Side-chain edits to a minibinder against enamine/imine deaminase

The starting design was a 63-residue minibinder that laid three strands and part of a helix against the strands and neighbouring loops of its target, enamine/imine deaminase. All structures and outcomes given here were computed, and remain plausible predictions untested by measurement.

Target sequence: MSRTLSTENAPAAIGPYVQGVDLGSMIITSGQIPVDPKTGDVPEDVAAQARQSLENVKAIVESAGLKVGDIVKTTVFVKDLNDFATVNAAYEAFFTEHKATFPARSCVEVARLPKDVKIEIEAIAVRR

Starting binder sequence: SDYTAVIIVYVIERNKNDGEEYLLTLLAIKMKDGSWEIFTLGSGDLTAEEVERIKRRLLRILS

This is the structural model for those sequences.
Amino acid sequence: MSRTLSTENAPAAIGPYVQGVDLGSMIITSGQIPVDPKTGDVPEDVAAQARQSLENVKAIVESAGLKVGDIVKTTVFVKDLNDFATVNAAYEAFFTEHKATFPARSCVEVARLPKDVKIEIEAIAVRR
Amino acid sequence: SDYTAVIIVYVIERNKNDGEEYLLTLLAIKMKDGSWEIFTLGSGDLTAEEVERIKRRLLRILS
């Protein structure tokens, strides 16, 4: 029926949640904080954090056999909306680099993110 | 596809042990037989027991 997604190329789920869910026609990722899955490090710079969160989302999407171009919706959680222009530049570069159209997007400011990171990104992708 | 609805639920939950608020993200899937299946996509610092209690509350609301 449905299945959970798990990959070593994204940070391990530390807690009572899954990295993502594959529903067949679509997949949905957990919110990805910008932890490097190999080192456990979080880069200090918000642009680097945006890139790392997107790389973690990409890894989960790819674990389902899909690609960045199959992402149709993202939700971007930021600690500080004053970072939006910097986040937006990194985000645009990521999708452009993958030759992908931009997904629908929400961006919201939040009081606090896990590990006090500056950004967290979740995504929905569709299987065509 | 064997489902008829997909709902993403964002829940702000206060942890009883420290009084802090945490974001819980749930994915609720309605199957064609009318039953619901709930997955956790993010739990913050909530324990597994706290998450399961909230999932049961959500299930009661959905039914």

Binder residues Val6, Ile8, Leu27, Ile29 and Phe39 covered a hydrophobic patch formed by target Val21, Leu23 and Ile28. Binder Thr40 paired its backbone with target Val18, while binder Ser43 and Val51 met target Pro16. Binder Tyr3 lay against target Leu23, and binder Tyr10 reached target Phe77 and Glu122. Each mutant was made from, and compared with, the best binder so far, called the incumbent.

Y10R+D45E+A48L replaced Tyr10, which touched target Phe77 and hydrogen-bonded to Glu122, Asp45, which had no stable contact, and Ala48, which grazed target Pro16. The mutant was more likely to bind, by the model, and became the incumbent. Arg10 formed a salt bridge with target Glu122, Glu45 just reached target Lys115, and Leu48 rested on target Pro16, although binder Ile8 left target Ile28. Better cover of the proline may have helped, but no edit was isolated.

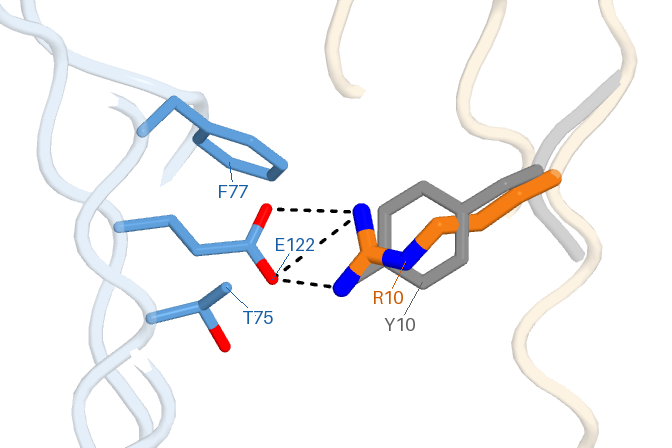
Y10R beside target Thr75, Phe77 and Glu122, with the old side chain gray, the new one orange and target residues blue. In every panel, a dashed line is a polar contact in that particular model; some don't hold up in repeat predictions, and the text doesn't count them.

Y3I+T25I changed Tyr3, which touched target Leu23 and hydrogen-bonded to Ser25, and binder Thr25, which brushed target Glu122. The pair was predicted to diminish binding. The binder could not be placed reliably, so loss of the tyrosine's hydrogen bond was only a possible cause.

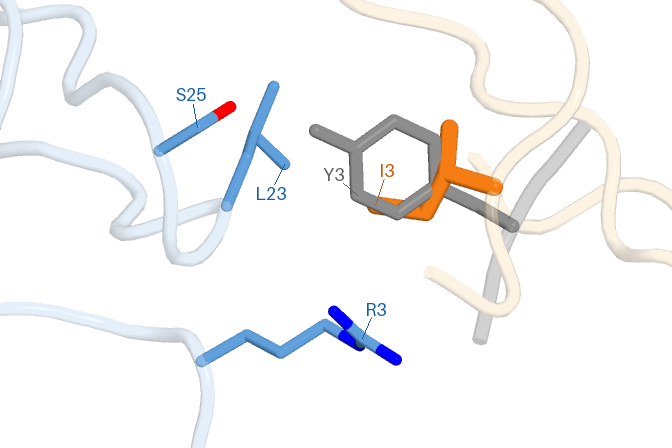
Y3I with target Arg3, Leu23 and Ser25.

L27M altered a second-strand leucine lying against target Val21 and Ile28. By the model, this mutant was less likely to bind. Met27 kept both partners and also reached target Leu23, so lost contact was not the explanation. The more flexible methionine may have cost more to hold in place.

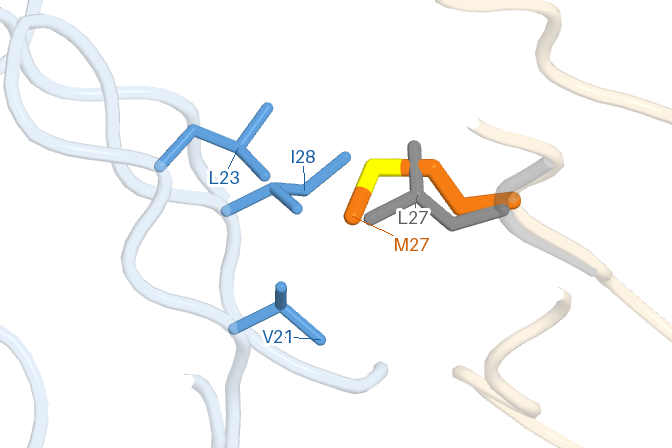
L27M among target Val21, Leu23 and Ile28.

V6Q+T40E+L41I edited Val6, then touching target Leu23 and Met26, Thr40, against target Pro16 and Tyr17, and Leu41, against target Ile28. Thr40 and Leu41 also made backbone hydrogen bonds to target Val18 and Gly31, respectively. Binding was predicted to diminish sharply, and no dependable arrangement emerged. Polar groups beside nonpolar surfaces were a plausible cause, since burying them strips away water without compensation.

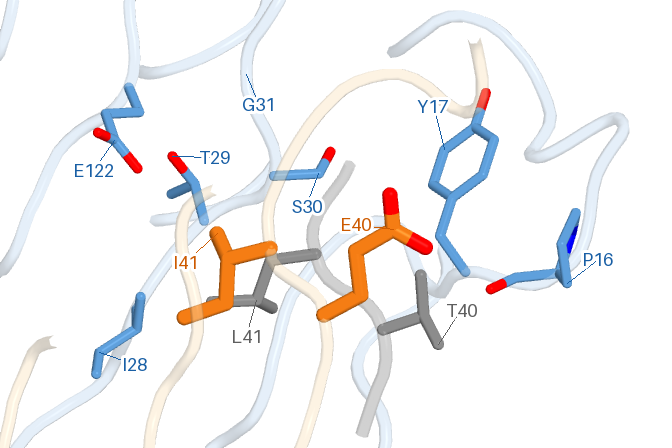
L41I and T40E near target Pro16, Tyr17, Ile28 and Gly31.

R10E+F39V+T40Y replaced the arginine paired with target Glu122, the phenylalanine on target Thr4 and Val21, and the threonine alongside target Pro16 to Val18. The model made this mutant far less likely to bind and gave it no trustworthy placement. Repulsion from Glu122, reduced bulk at position 39 and crowding at position 40 could each have contributed.

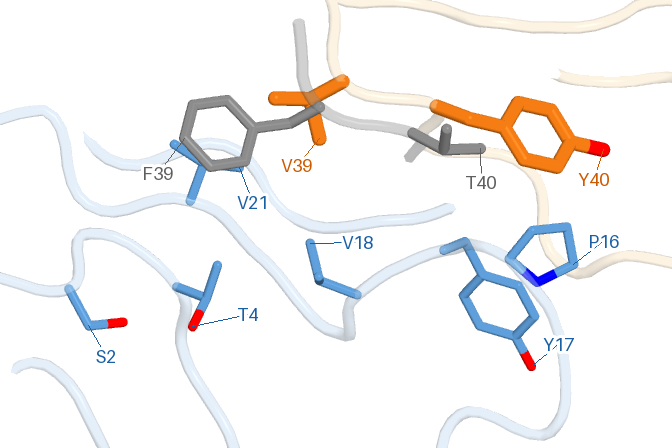
T40Y and F39V near target Thr4, Pro16, Tyr17, Val18 and Val21.

L23H+L41I+V51L changed binder residues that touched target Phe77, Ile28 and Pro16, respectively. Together they were predicted to diminish binding. His23 met target Val110 instead, and Ile41 shifted to target Ser30 while keeping its backbone bond. Leu51 stayed on the proline, but binder Leu48 lost it. Poorer cover of these hydrophobic side chains was a likely reason.

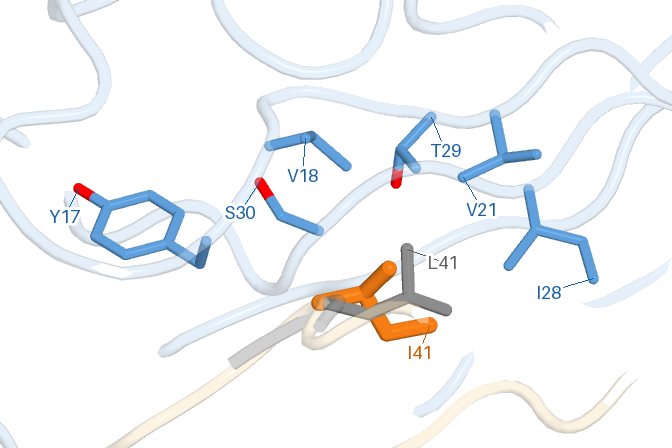
L41I with target Val18, Val21, Ile28 and Ser30.

R10Y+L23I exchanged the arginine bridging to target Glu122 and the leucine on target Phe77. It was predicted to boost binding, and both edits were carried forward. The restored Tyr10 touched Phe77 and hydrogen-bonded to Glu122, while Ile23 spanned target Phe77 and Val110. Binder Glu20 and Tyr22 now met target Arg112, and binder Glu45 met target Pro114. A closer fit around Phe77 may have seated the binder against that loop.

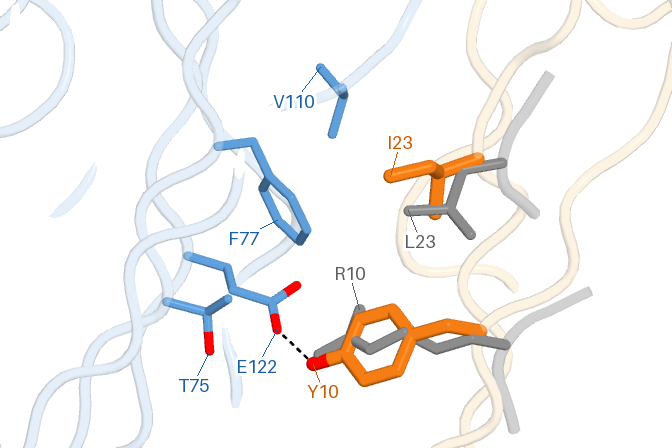
R10Y and L23I with target Thr75, Phe77, Val110 and Glu122.

V6P put proline in place of the first-strand valine on target Leu23. The result was less likely to bind, by the model. Pro6 only skimmed that leucine, although binder Leu27 gained contact with it and binder Tyr3 bonded to its backbone. Proline lacks an amide hydrogen and probably suited the strand poorly.

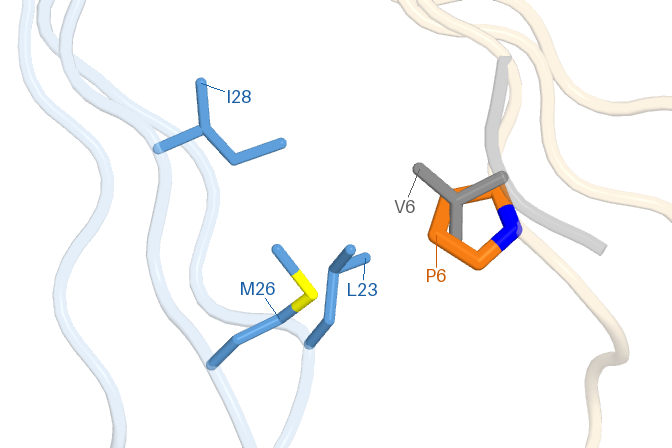
V6P beside target Leu23, Met26 and Ile28.

I12V+I23L changed Ile12, which had no lasting target contact, and Ile23, on target Phe77 and Val110. Predicted binding was greatly diminished. Binder Leu23 kept only Phe77, binder Tyr22 lost target Arg112, and binder Glu45 lost target Pro114 and a hydrogen bond to the Lys115 backbone. This suggested that isoleucine's shape supported the loop contacts, though an effect of Val12 on the fold could not be excluded.

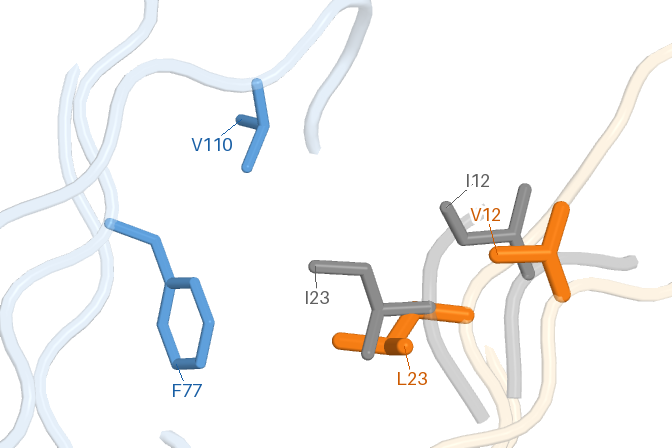
I23L and I12V with target Phe77 and Val110.

V6P+I12K+I54T replaced the valine on target Leu23 along with two isoleucines lacking stable target contacts. The combination was predicted to diminish binding. Pro6 still touched the leucine, but despite gains elsewhere, binder Tyr10 left target Phe77, and binder Glu20 and Tyr22 no longer lay against target Arg112. The proline or the new polar residues may have disturbed the binder's own structure.

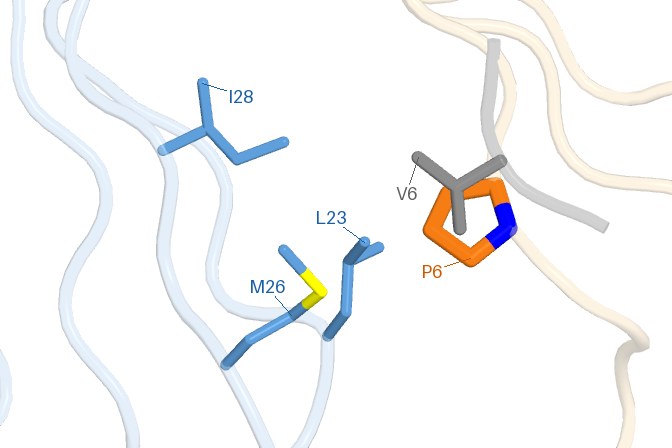
V6P facing target Leu23, Met26 and Ile28.

V51I enlarged the helix valine touching target Pro16. Predicted binding was essentially unchanged, and the incumbent stayed. Ile51 kept the proline contact. Binder Tyr22 gained target Leu113, binder Leu41 traded target Ile28 for Ser30, and binder Glu45 lost its bond to target Lys115, shifts that may have cancelled out.

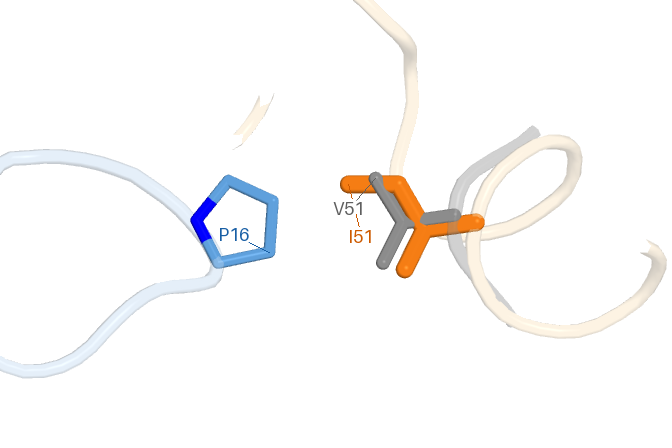
V51I next to target Pro16.

K16E+I23L+E45D altered Lys16, which had no regular partner, Ile23, on target Phe77 and Val110, and Glu45, which held target Pro114 and Lys115. This mutant was much less likely to bind, by the model. None of the new residues kept a stable contact, and packing against target Arg112 and Ile28 was reduced. Aspartate may have been too short to reach the loop, and leucine again seemed a poorer fit than isoleucine.

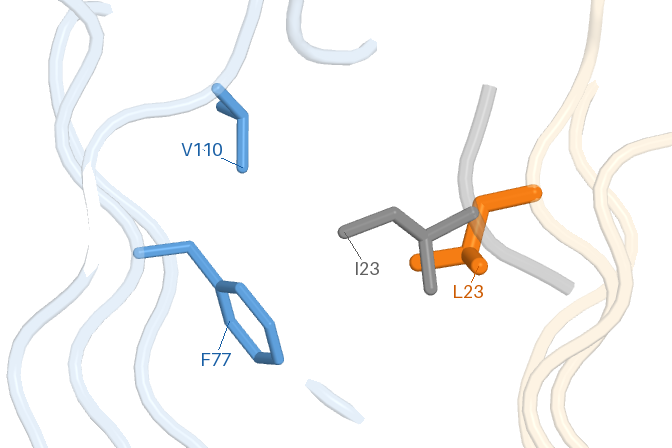
I23L opposite target Phe77 and Val110.

N17K changed a loop asparagine with no persistent target contact. The model found it about as likely to bind, and it was not kept. Lys17 also found no partner, which probably explained the tolerance, although binder Tyr22 gained target Leu113 and Pro114.

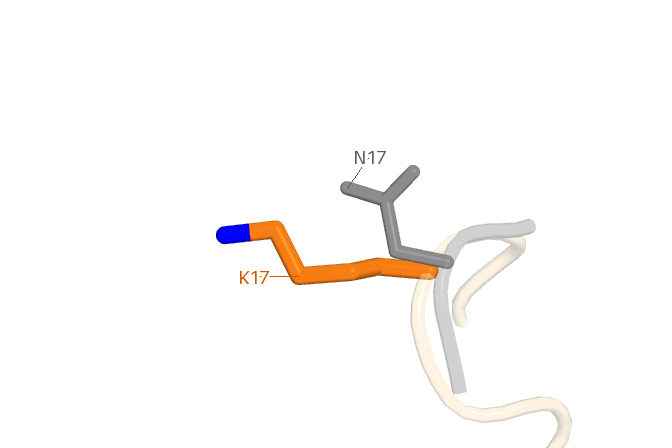
N17K, with no target residue near enough to be drawn.

D2E+S43N+V51L replaced Asp2, salt-bridged to target Arg3, and Ser43 and Val51, both against target Pro16. These edits were predicted to diminish binding. Glu2 lost the bridge, Asn43 only brushed target Pro16 and Tyr17, and Leu51 remained on the proline. Binder Leu41 lost target Ile28 and its backbone bond to Gly31. The losses apparently outweighed gains that included a salt bridge from binder Asp18 to target Arg112.

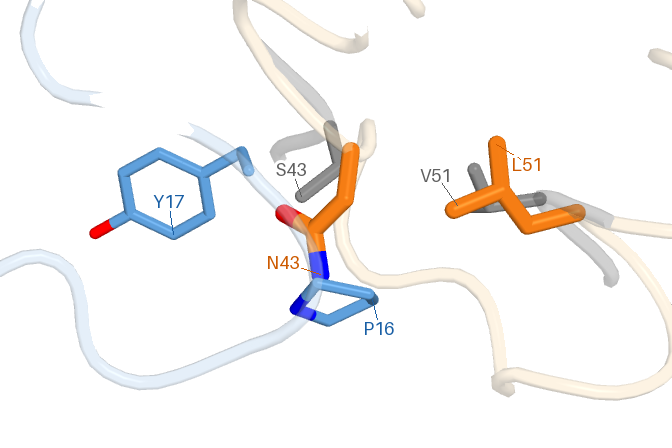
S43N and V51L with target Pro16 and Tyr17.

L24V shortened a second-strand leucine with no persistent target contact. The edit was predicted to boost binding and entered the incumbent. Val24 made no stable contact either, but binder Tyr3 bonded to the backbone of target Leu23, and binder Tyr22 reached target Leu113 and Pro114. Those contacts had also appeared in mutants that did not improve, so the benefit may instead have come from valine's preference for strands.

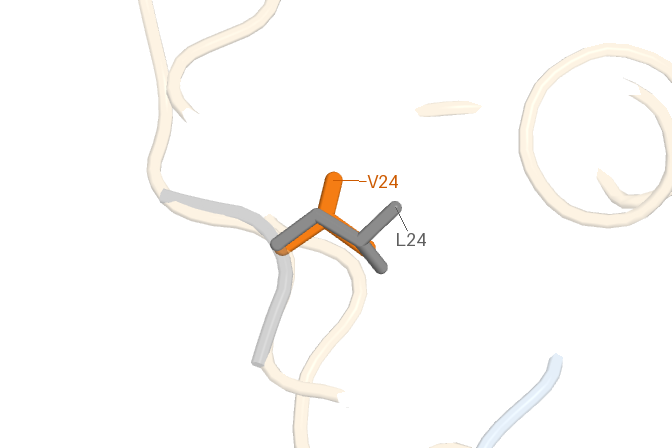
L24V, with no target residue within drawing distance.

E21V+I23E+L48E changed Glu21, which grazed target Ala111 and Arg112, Ile23, on target Phe77 and Val110, and Leu48, on target Pro16. By the model, binding became far less likely. Val21 and Glu23 of the binder had no lasting partners, Glu48 still touched the proline, and binder Glu20 no longer lay along target Arg112. Placing charges against hydrophobic sites was the probable cost.

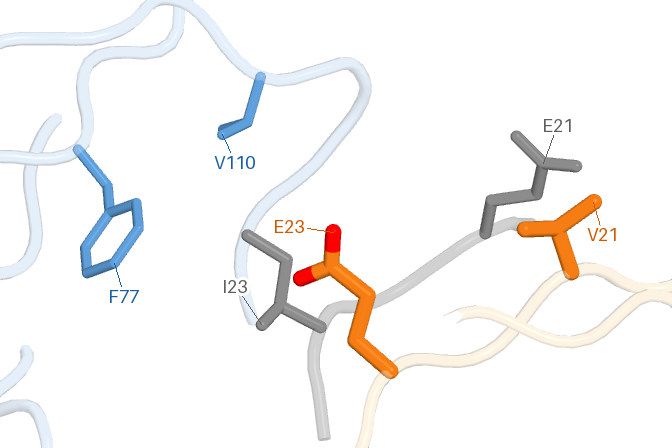
I23E and E21V with target Phe77 and Val110.

Y10R+I29E replaced the tyrosine on target Phe77 and Glu122 and the isoleucine on target Leu23. It was predicted to diminish binding markedly. Arg10 bridged to Glu122, and Glu29 left the leucine to hydrogen-bond with target Ser2. Among other rearrangements, binder Asp2 lost target Arg3 and binder Val6 lost target Met26. Because an earlier incumbent had carried Arg10, the charge at position 29 was the stronger suspect, though it was not tested alone.

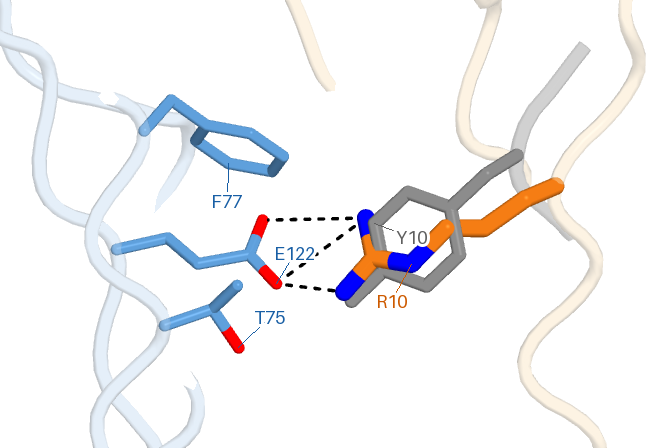
Y10R near target Thr75, Phe77 and Glu122.

E20L replaced the glutamate that lay along target Arg112 and formed a salt bridge with it. The mutant was less likely to bind, by the model. Leu20 still touched the arginine but could not pair with its charge, the likeliest reason for the decline. Binder Tyr22 also lost target Leu113 and Pro114, and binder Val6 lost target Met26.

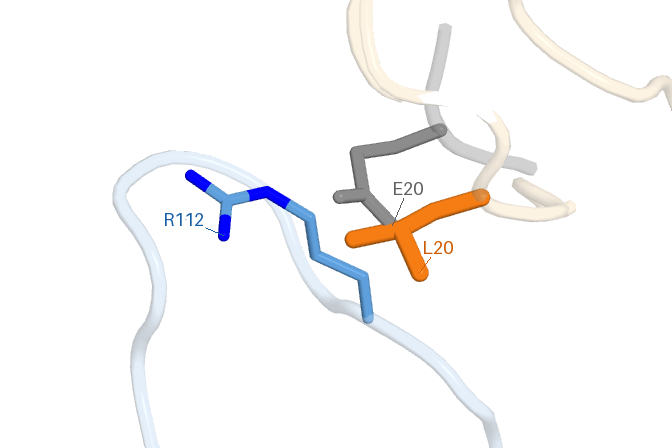
E20L beside target Arg112.

The best design overall carried L23I+L24V+D45E+A48L relative to the start. By the model it was far more likely to bind than the starting design, and its interface was predicted with confidence.

Final binder sequence: SDYTAVIIVYVIERNKNDGEEYIVTLLAIKMKDGSWEIFTLGSGELTLEEVERIKRRLLRILS

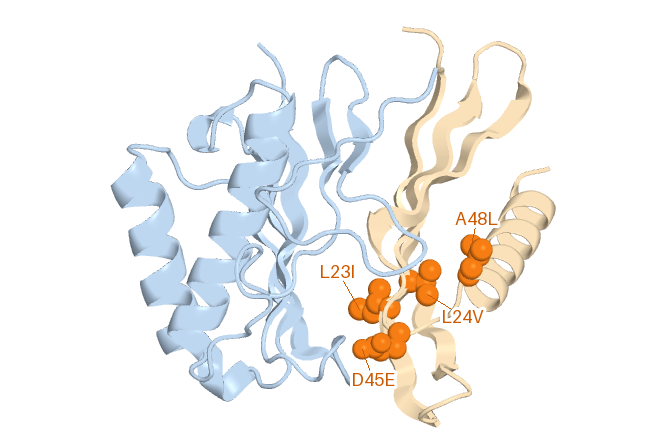
The whole final complex, with the target pale blue, the binder pale orange and side chains that differ from the start as orange spheres.

Overall, the predictions favored a binder that covered target Val21, Leu23, Met26 and Ile28 with hydrophobic strand residues, here Val6, Ile8, Leu27, Ile29, Phe39 and Leu41. Across target Phe77 and Val110 they favored isoleucine at binder position 23, together with a tyrosine at 10 that could both touch Phe77 and hydrogen-bond to target Glu122. Target Pro16 was served by aliphatic residues at binder positions 48 and 51 and small ones at 40 and 43, with the backbone of 40 paired to target Val18. At the edges, the favored binder offered Asp2 to target Arg3, Glu20 to target Arg112, and Tyr22 and Glu45 to the target loop from Arg112 to Lys115. Valine was preferred to leucine at binder position 24 despite making no stable contact.

Single edits showed that the predictions disfavored proline at binder position 6, methionine at 27 and leucine at 20. With less certainty, because the edits came in groups, they also disfavored leucine or histidine at 23, a shorter acid at 45, and acidic side chains facing hydrophobic target surfaces, as at 23, 29, 40 and 48.